# Designing an antibody Fv against translation initiation factor IF-1

The target is bacterial translation initiation factor IF-1 1: MAKEDAIEVDGVVQEALPNAMFRVELQNGHEVLAHISGKMRKFYIRILPGDRVKVELSPYDLKRGRITYRMK

The starting Fv, numbered sequentially along each chain, is: VH: QITLKESGPTLVKPTQTLTLTCTFSGFSLDTEGMLLSWIRQPPGKALEWLASIRSDGKKFNNPSLKSRLTVTKDTSKNQVVLTMTNMDPVDTATYYCARSGIESLAYGVFAVWGQGTLVTVSS VL: DIQMTQSPSSLSTSVGDRVTITCRASQGINNFLAWYQQKPGKAPKLLIYAASNLQSGVASRFSGSGSGTDFTFTISSLQPEDVATYFCQQYLTLPFTFGQGTKLEIK

Co-folded model of the target and the binder:
């Protein structure tokens, strides 16, 4: 499957983990492990438990998402 | 290699409590972010999601049936149990357990189903 | 709750024909839509997830498209073994909800 099959979903951060990883609960009750995007890291965006985020999911990474945006 | 099997009574009387057990093999309920779910289908009608339990023990119930449903797990027995109180003839349906997991973009999609068990609610 | 509405409710067509079934969500669900096949007396079988991704082991004549609220499921050339009821499901948010199904028959 091509990269265009990746989708973006809303989630709520449950836990911050080492190495800028996070456990994020999706709207359907599933929980994914996610890392912050390089852009967010470059701009020192801090992610805390309870934050609402957008997570990019890819068919090529079965267990990990990528946090691309922190919502207000 | 992954299997799910529903077991329990096939006939219950109105007002009784239904207890169904889903016995599974080929995976661990401790896998992060996975849900095991109960879904029913009345004869000739759409599927209806009832309840789920996540690997960490968090439970999710369909709000329309919330007070009637309890879902529990027993990891040592590879079982998930559904309890549904105050059964009524309209609850007659085939009851399935199904797994949804973290495989690809299928978070929340039911790729593995049990064979189902028909539960008839009748006087 | 997000309602899923399928069209048509039933369809009768010939072997080799192209089959199109649609599913509409009452709210935007991005690409969080799955398609299932269900034969009498059996559990549903997942065919397509994320609107367009073919599940492993599923024949290539099955396909899906769409995003947001409007989704299409297609069988490019109907085979005798495709007689079944087909359902869509949204899985963006709880409660998970399913379409009422489309019963597909061969003339």
């Amino acid at each position: 499957m091509a990269k265009e099959d990746a989708i973006e979903v809303d989630g709520v951060v449950q836990e911050a983990l080492p190495n800028a990883m996070f456990r994020v609960e999706l709207q359907n009750g599933h929980e994914v492990l996610a890392h912050i995007s390089g852009k967010m890291r470059k701009f020192y965006i801090r992610i805390l438990p309870g934050d609402r985020v957008k997570v990019e999911l890819s068919p090529y990474d079965l267990k990990r998402g990528r946090i691309t945006y922190r919502m207000k | 290699q992954i299997t799910l099997k529903e077991s329990g009574p096939t006939l219950v009387k109105p007002t009784q409590t239904l207890t169904l057990t889903c016995t599974f093999s080929g995976f661990s309920l401790d896998t992060e972010g996975m849900l095991l779910s109960w879904i029913r289908q009345p004869p000739g009608k759409a599927l209806e999601w009832l309840a789920s339990i996540r690997s960490d023990g968090k439970k999710f119930n369909n709000p329309s049936l919330k007070s009637r449903l309890t879902v529990t797990k027993d990891t040592s027995k590879n079982q998930v149990v559904l309890t549904m109180t105050n059964m009524d003839p309209v609850d007659t349906a085939t009851y399935y357990c199904a797994r949804s997991g973290i495989e690809s973009l299928a978070y929340g999609v039911f790729a593995v189903w049990g064979q189902g068990t028909l539960v008839t609610v009748s006087s | 709750d997000i309602q899923m509405t399928q069209s048509p409710s039933s369809l009768s067509t010939s072997v080799g024909d192209r089959v199109t079934i649609t599913c509409r969500a009452s709210q935007g669900i991005n690409n969080f839509l799955a398609w299932y096949q269900q034969k009498p007396g059996k559990a549903p079988k997942l065919l397509i997830y994320a609107a367009s991704n073919l599940q492993s082991g599923v024949a290539s004549r099955f396909s899906g498209s769409g995003s947001g609220t409007d989704f299409t499921f297609t069988i490019s050339s109907l085979q005798p073994e495709d007689v079944a009821t087909y359902f869509c499901q949204q899985y963006l948010t709880l409660p998970f909800t399913f379409g009422q199904g489309t019963k597909l028959e061969i003339k």

Every structure and outcome here is a computed prediction, and none has been confirmed by experiment.

## CDR-L3 and CDR-H3 around target Q27 to H30

Assuming the VL L92V mutant were built, would it bind better than the starting design? Probably not; the two are predicted to be about even. The leucine only grazes target V9, Q27 and N28, and the shorter valine still brushes the latter two, so little seems to be at stake. The starting design remains the current lead.

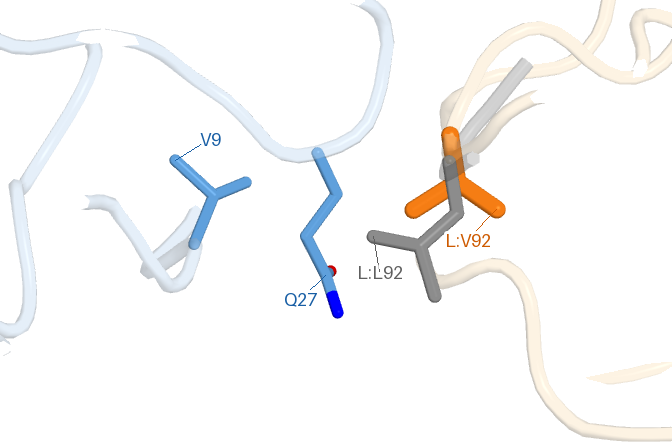
VL L92V beside target V9 and Q27, with the old side chain gray, the new one orange and target residues blue. In every panel, a dashed line is a polar contact in that particular model; a bond that most other predictions lack is treated as absent in the text.

Does VH E103D/Y107F make a better binder? Yes, in the prediction it does, and this mutant becomes the current lead. VH D103 rests against target L62, which the glutamate hardly reached. VH F107 keeps the backbone hydrogen bond to target N28 and the contact with H30, but trades L26, V32 and L57 for packing against N28 and G29. The pose shifts: VH S100 loses its hydrogen bond to target H30, while VH S104 gains bonds to H30 and the L62 backbone. Because the substitutions arrive together, neither can take the credit alone.

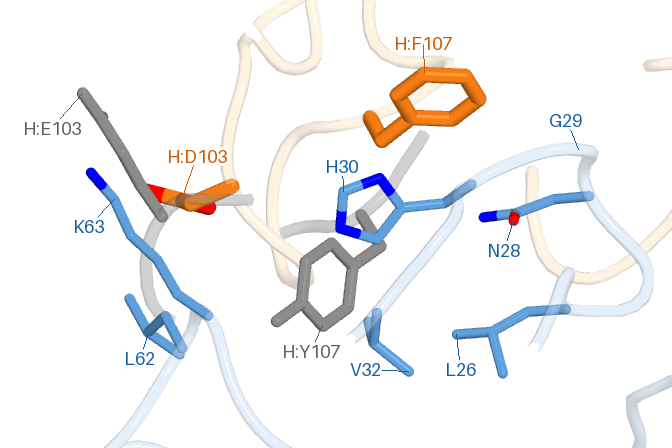
VH E103D/Y107F with target residues including N28, G29, H30 and L62.

How does VH F107N compare with the current lead? It is expected to underperform, so it is dropped. Asparagine preserves the backbone bond to target N28 and still meets H30, but no longer lies against N28 and G29. The pose moves, and VH S104 loses hydrogen bonds to target H30 and L62. A small amide seems a poor replacement for a broad, nonpolar ring.

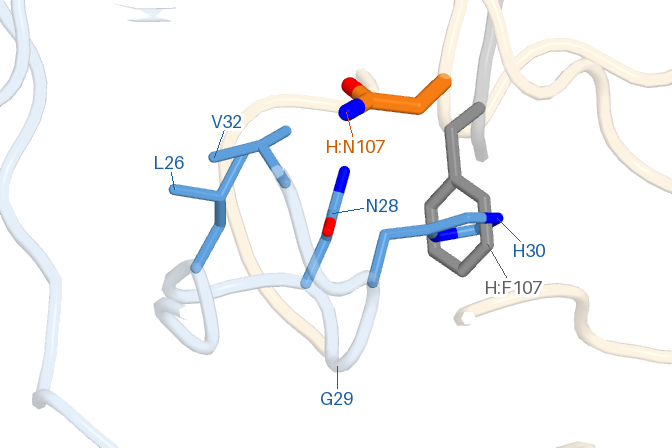
VH F107N with target L26, N28, G29, H30 and V32.

Would you expect VL T93V to loosen the hold on the target? No, the modelled hold is essentially unchanged, and the current lead stays. Valine has threonine's shape without its hydroxyl, so it keeps touching target Q27 but gives up the hydrogen bond to that residue's backbone. The bond appears dispensable.

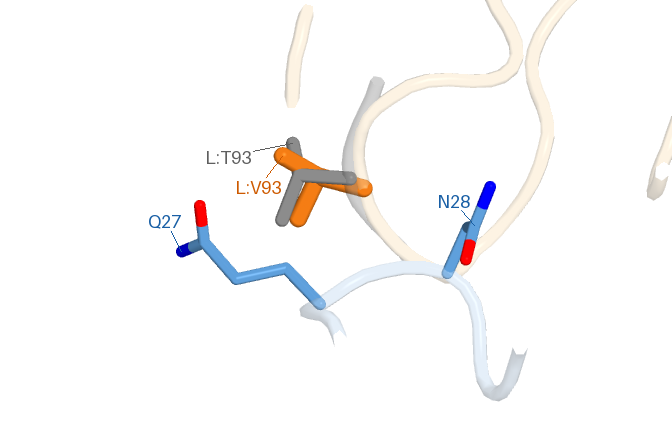
VL T93V next to target Q27 and N28.

## The VH loops and CDR-L3 along target E25 to E31

Could VH F60Y/F107H boost binding? No, it is predicted to reduce it, and neither substitution is kept. Both new rings retain the old contacts. VH Y60, in CDR-H2, adds hydrogen bonds to target E25 and the G29 backbone, and VH H107 adds one to target H30. These contacts do not explain the decline, though polar groups pay a price for leaving water that new bonds may not repay.

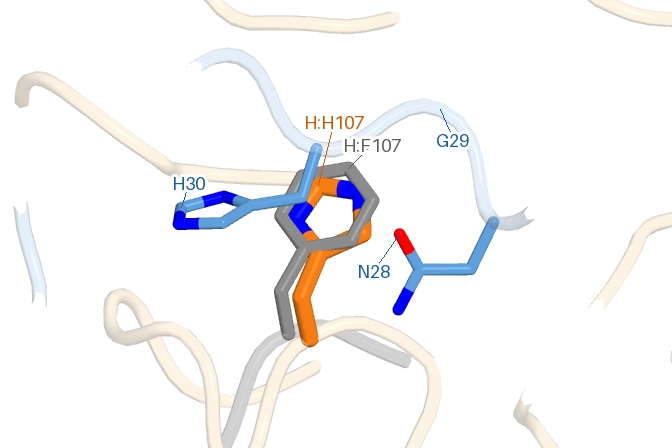
The VH F107H substitution with target N28, G29 and H30.

Does VH I102T damage binding? It doesn't; computed binding improves, and the threonine joins the current lead. Both side chains merely skim target H30. Elsewhere, the VH S104 backbone gains a hydrogen bond to H30, and VH R54 settles against target E31. The benefit may therefore be indirect, arising from how CDR-H3 sits.

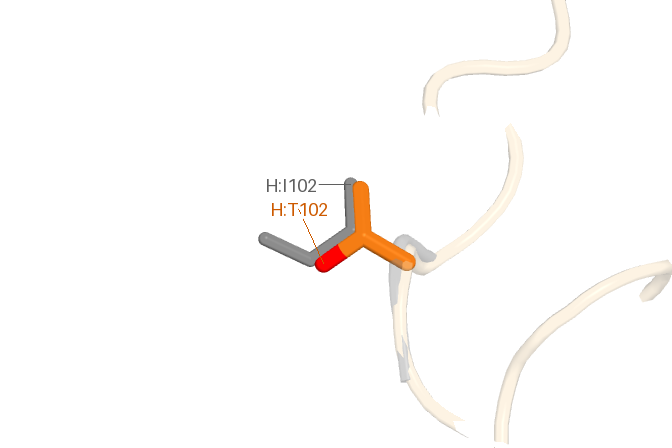
VH I102T, with no target residue close enough to be drawn.

If VH F107S were built, would it beat the current lead? Probably not; it is predicted to fall far short. Serine keeps the backbone bond to target N28 and a contact with H30, but cannot cover N28 and G29 as the ring does. VH S104 also loses its hydrogen bonds to target H30 and its contact with L57, suggesting that phenylalanine helps position the surrounding loop.

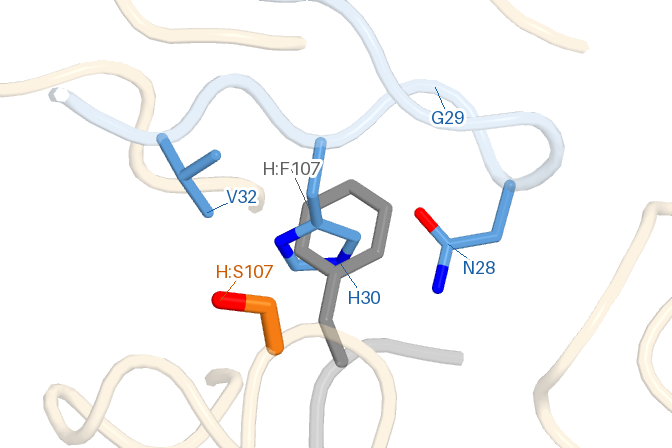
VH F107S with target N28, G29, H30 and V32.

Does VH F107Q with VL T93Y make a better binder? No, the prediction is for a much worse one. The glutamine loses the backbone bond to target N28 and scarcely reaches G29 and H30, while the tyrosine leaves target Q27 for V9. The pose changes, and the salt bridge from VH R54 to target E31 breaks. The blame cannot be divided between the substitutions, and both are discarded.

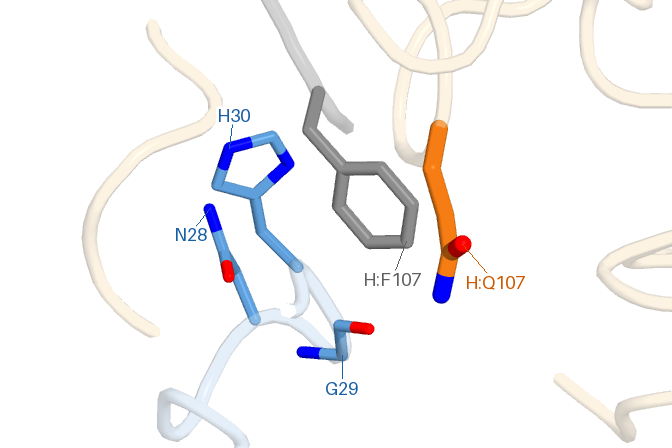
The VH F107Q substitution with target N28, G29 and H30.

How does VL T93Q fare against the current lead? It is expected to roughly match it, so threonine stays. Glutamine still leans on target Q27 and hydrogen bonds to that residue, replacing the threonine's bond to its backbone. Together with the valine result, this suggests some freedom in the chemistry at VL 93.

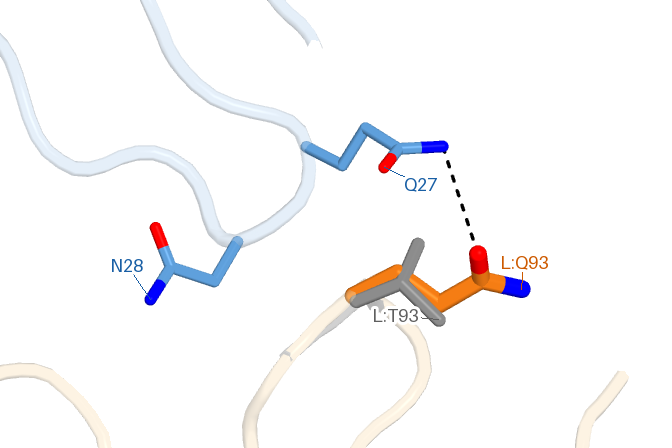
VL T93Q beside target Q27 and N28.

## CDR-H3 between target H30 and L62

Would you expect VH S104R to loosen the binder's grip? Yes, the modelled grip loosens greatly, and the mutant is set aside. The serine touches target L57 and uses both hydroxyl and backbone to hydrogen bond with H30 and the L62 backbone. Arginine, in a shifted pose, only rests against L62. Its long, charged side chain probably suits this partly hydrophobic site poorly.

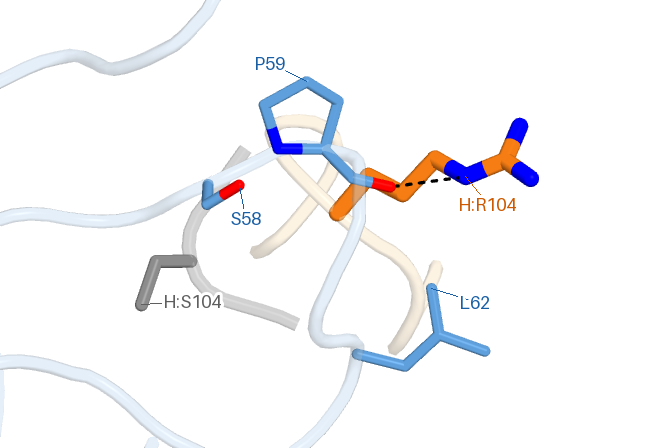
VH S104R with target S58, P59 and L62, the old binder laid onto the new pose.

Could VH F107H on its own strengthen binding? No, predicted binding drops sharply, and phenylalanine is retained. Histidine holds the backbone bond to target N28 and the H30 contact, but here loses the packing against N28 and G29. VH S104 again lets go of target H30 and L57. A ring alone is apparently not enough if it is smaller and more polar.

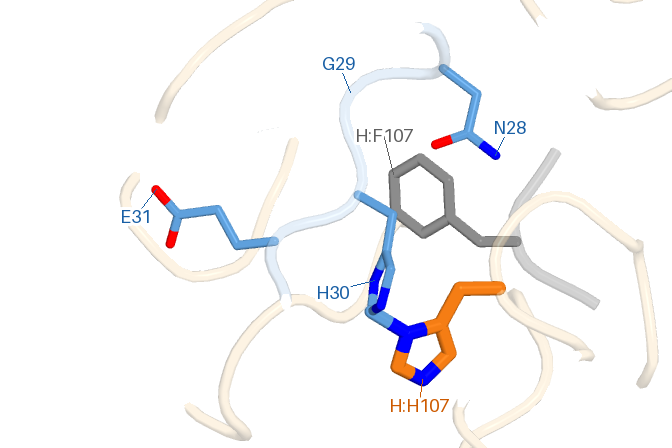
VH F107H with target N28, G29, H30 and E31.

## The CDRs around target I7, V9 and L57

Does VH F60L with VL F32I harm binding? It does; computed binding suffers badly, and the current lead stands. VH L60 still meets target G29, but VL I32, in CDR-L1, reaches only I7 where phenylalanine spanned I7 and V9. VH S104 also loses its backbone bond to target H30. Thinner coverage of the hydrophobic strand may matter, although either substitution could be responsible.

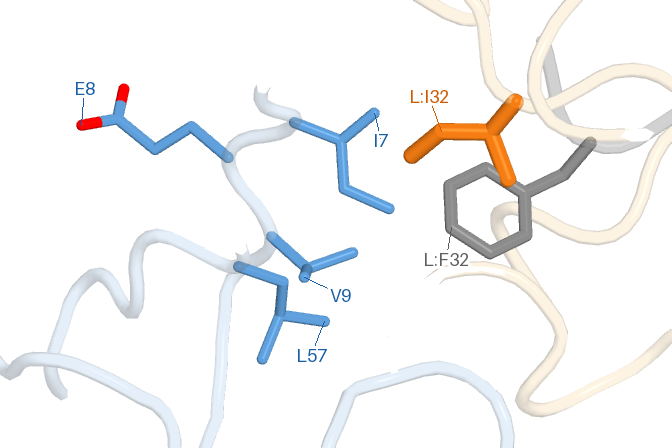
The VL F32I substitution with target I7, E8, V9 and L57.

Assuming VL N31D were made, would it outdo the current lead? Probably not; their predicted binding is about level, and asparagine stays. Either residue makes only glancing contact with target I7, so the added negative charge seems to have little to act on.

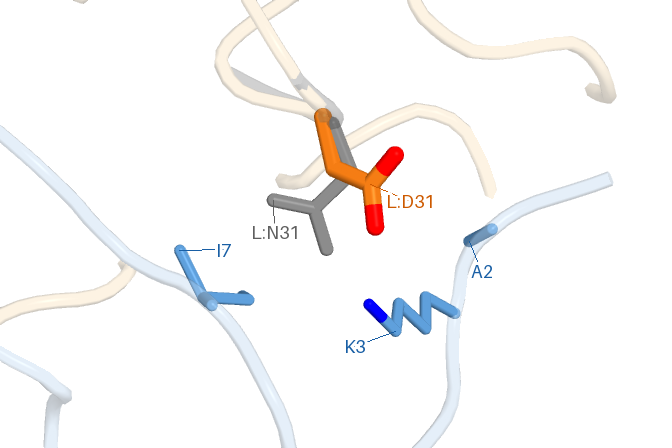
VL N31D near target A2, K3 and I7.

Does VL F32W/L94Y give a better binder? No, it is predicted to give a far worse one and is not carried forward. The tryptophan keeps target I7 and V9 and adds L57. The tyrosine stays against target N28 and bonds to its backbone, but loses the leucine's backbone pairing with Q27. VL Y91 loses its backbone bond to target N28 too. Disturbed backbone bonding may outweigh the extra packing, though neither substitution is tested alone.

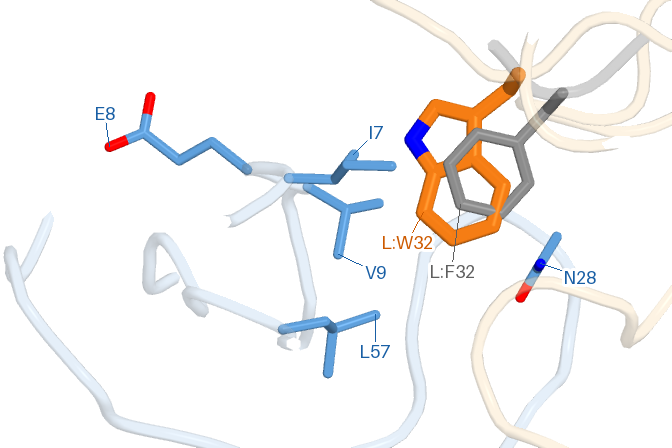
The VL F32W substitution with target I7, E8, V9, N28 and L57.

How does VH S104W measure up to the current lead? It is expected to outperform it, and it becomes the new lead. Tryptophan gives up the serine's hydroxyl bonds but preserves the backbone bonds to target H30 and L62. Its indole spreads across I7, L57, S58, P59 and L62 and hydrogen bonds to the D61 backbone. Since arginine fares poorly here, the gain probably comes from a flat, largely nonpolar surface rather than size alone.

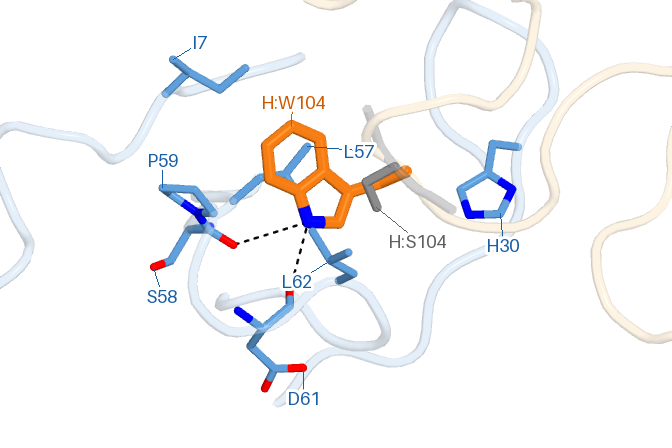
VH S104W with target I7, H30, L57, S58, P59, D61 and L62.

## The interface as a whole

The best design carries VH I102T/E103D/S104W/Y107F with VL unchanged, and is predicted to bind far better than the start, through a confidently modelled interface: VH: QITLKESGPTLVKPTQTLTLTCTFSGFSLDTEGMLLSWIRQPPGKALEWLASIRSDGKKFNNPSLKSRLTVTKDTSKNQVVLTMTNMDPVDTATYYCARSGTDWLAFGVFAVWGQGTLVTVSS VL: DIQMTQSPSSLSTSVGDRVTITCRASQGINNFLAWYQQKPGKAPKLLIYAASNLQSGVASRFSGSGSGTDFTFTISSLQPEDVATYFCQQYLTLPFTFGQGTKLEIK

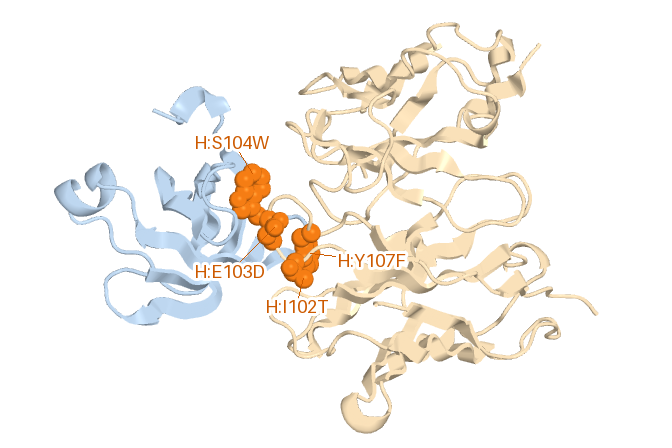
The whole final complex, with the target pale blue, the binder pale orange and the side chains that differ from the start as orange spheres.

The predictions favor a CDR-H3 with phenylalanine at VH 107, lying across target N28 to H30, and tryptophan at VH 104, covering the patch formed by target I7, L57, P59 and L62. They also favor threonine at VH 102, while aspartate at VH 103 is supported only in combination with VH Y107F.

Around this core, VH R54 forms salt bridges with target E25 and E31, and VH K58 with E25, though neither position is varied. The favored design keeps VH F60 against target G29, VL F32 across target I7 and V9, and the backbone of VL 91, 92 and 94 bonded to target Q27 and N28. VL 31, 92 and 93 tolerate the single substitutions tried, without gain.

The predictions argue against small or polar replacements for VH F107, histidine included, and against arginine at VH 104. They also disfavor both paired substitutions involving VL F32. Added hydrogen bonds are no guarantee of progress here: the modelled interface does best with well-fitted aromatic side chains that leave its backbone bonds intact.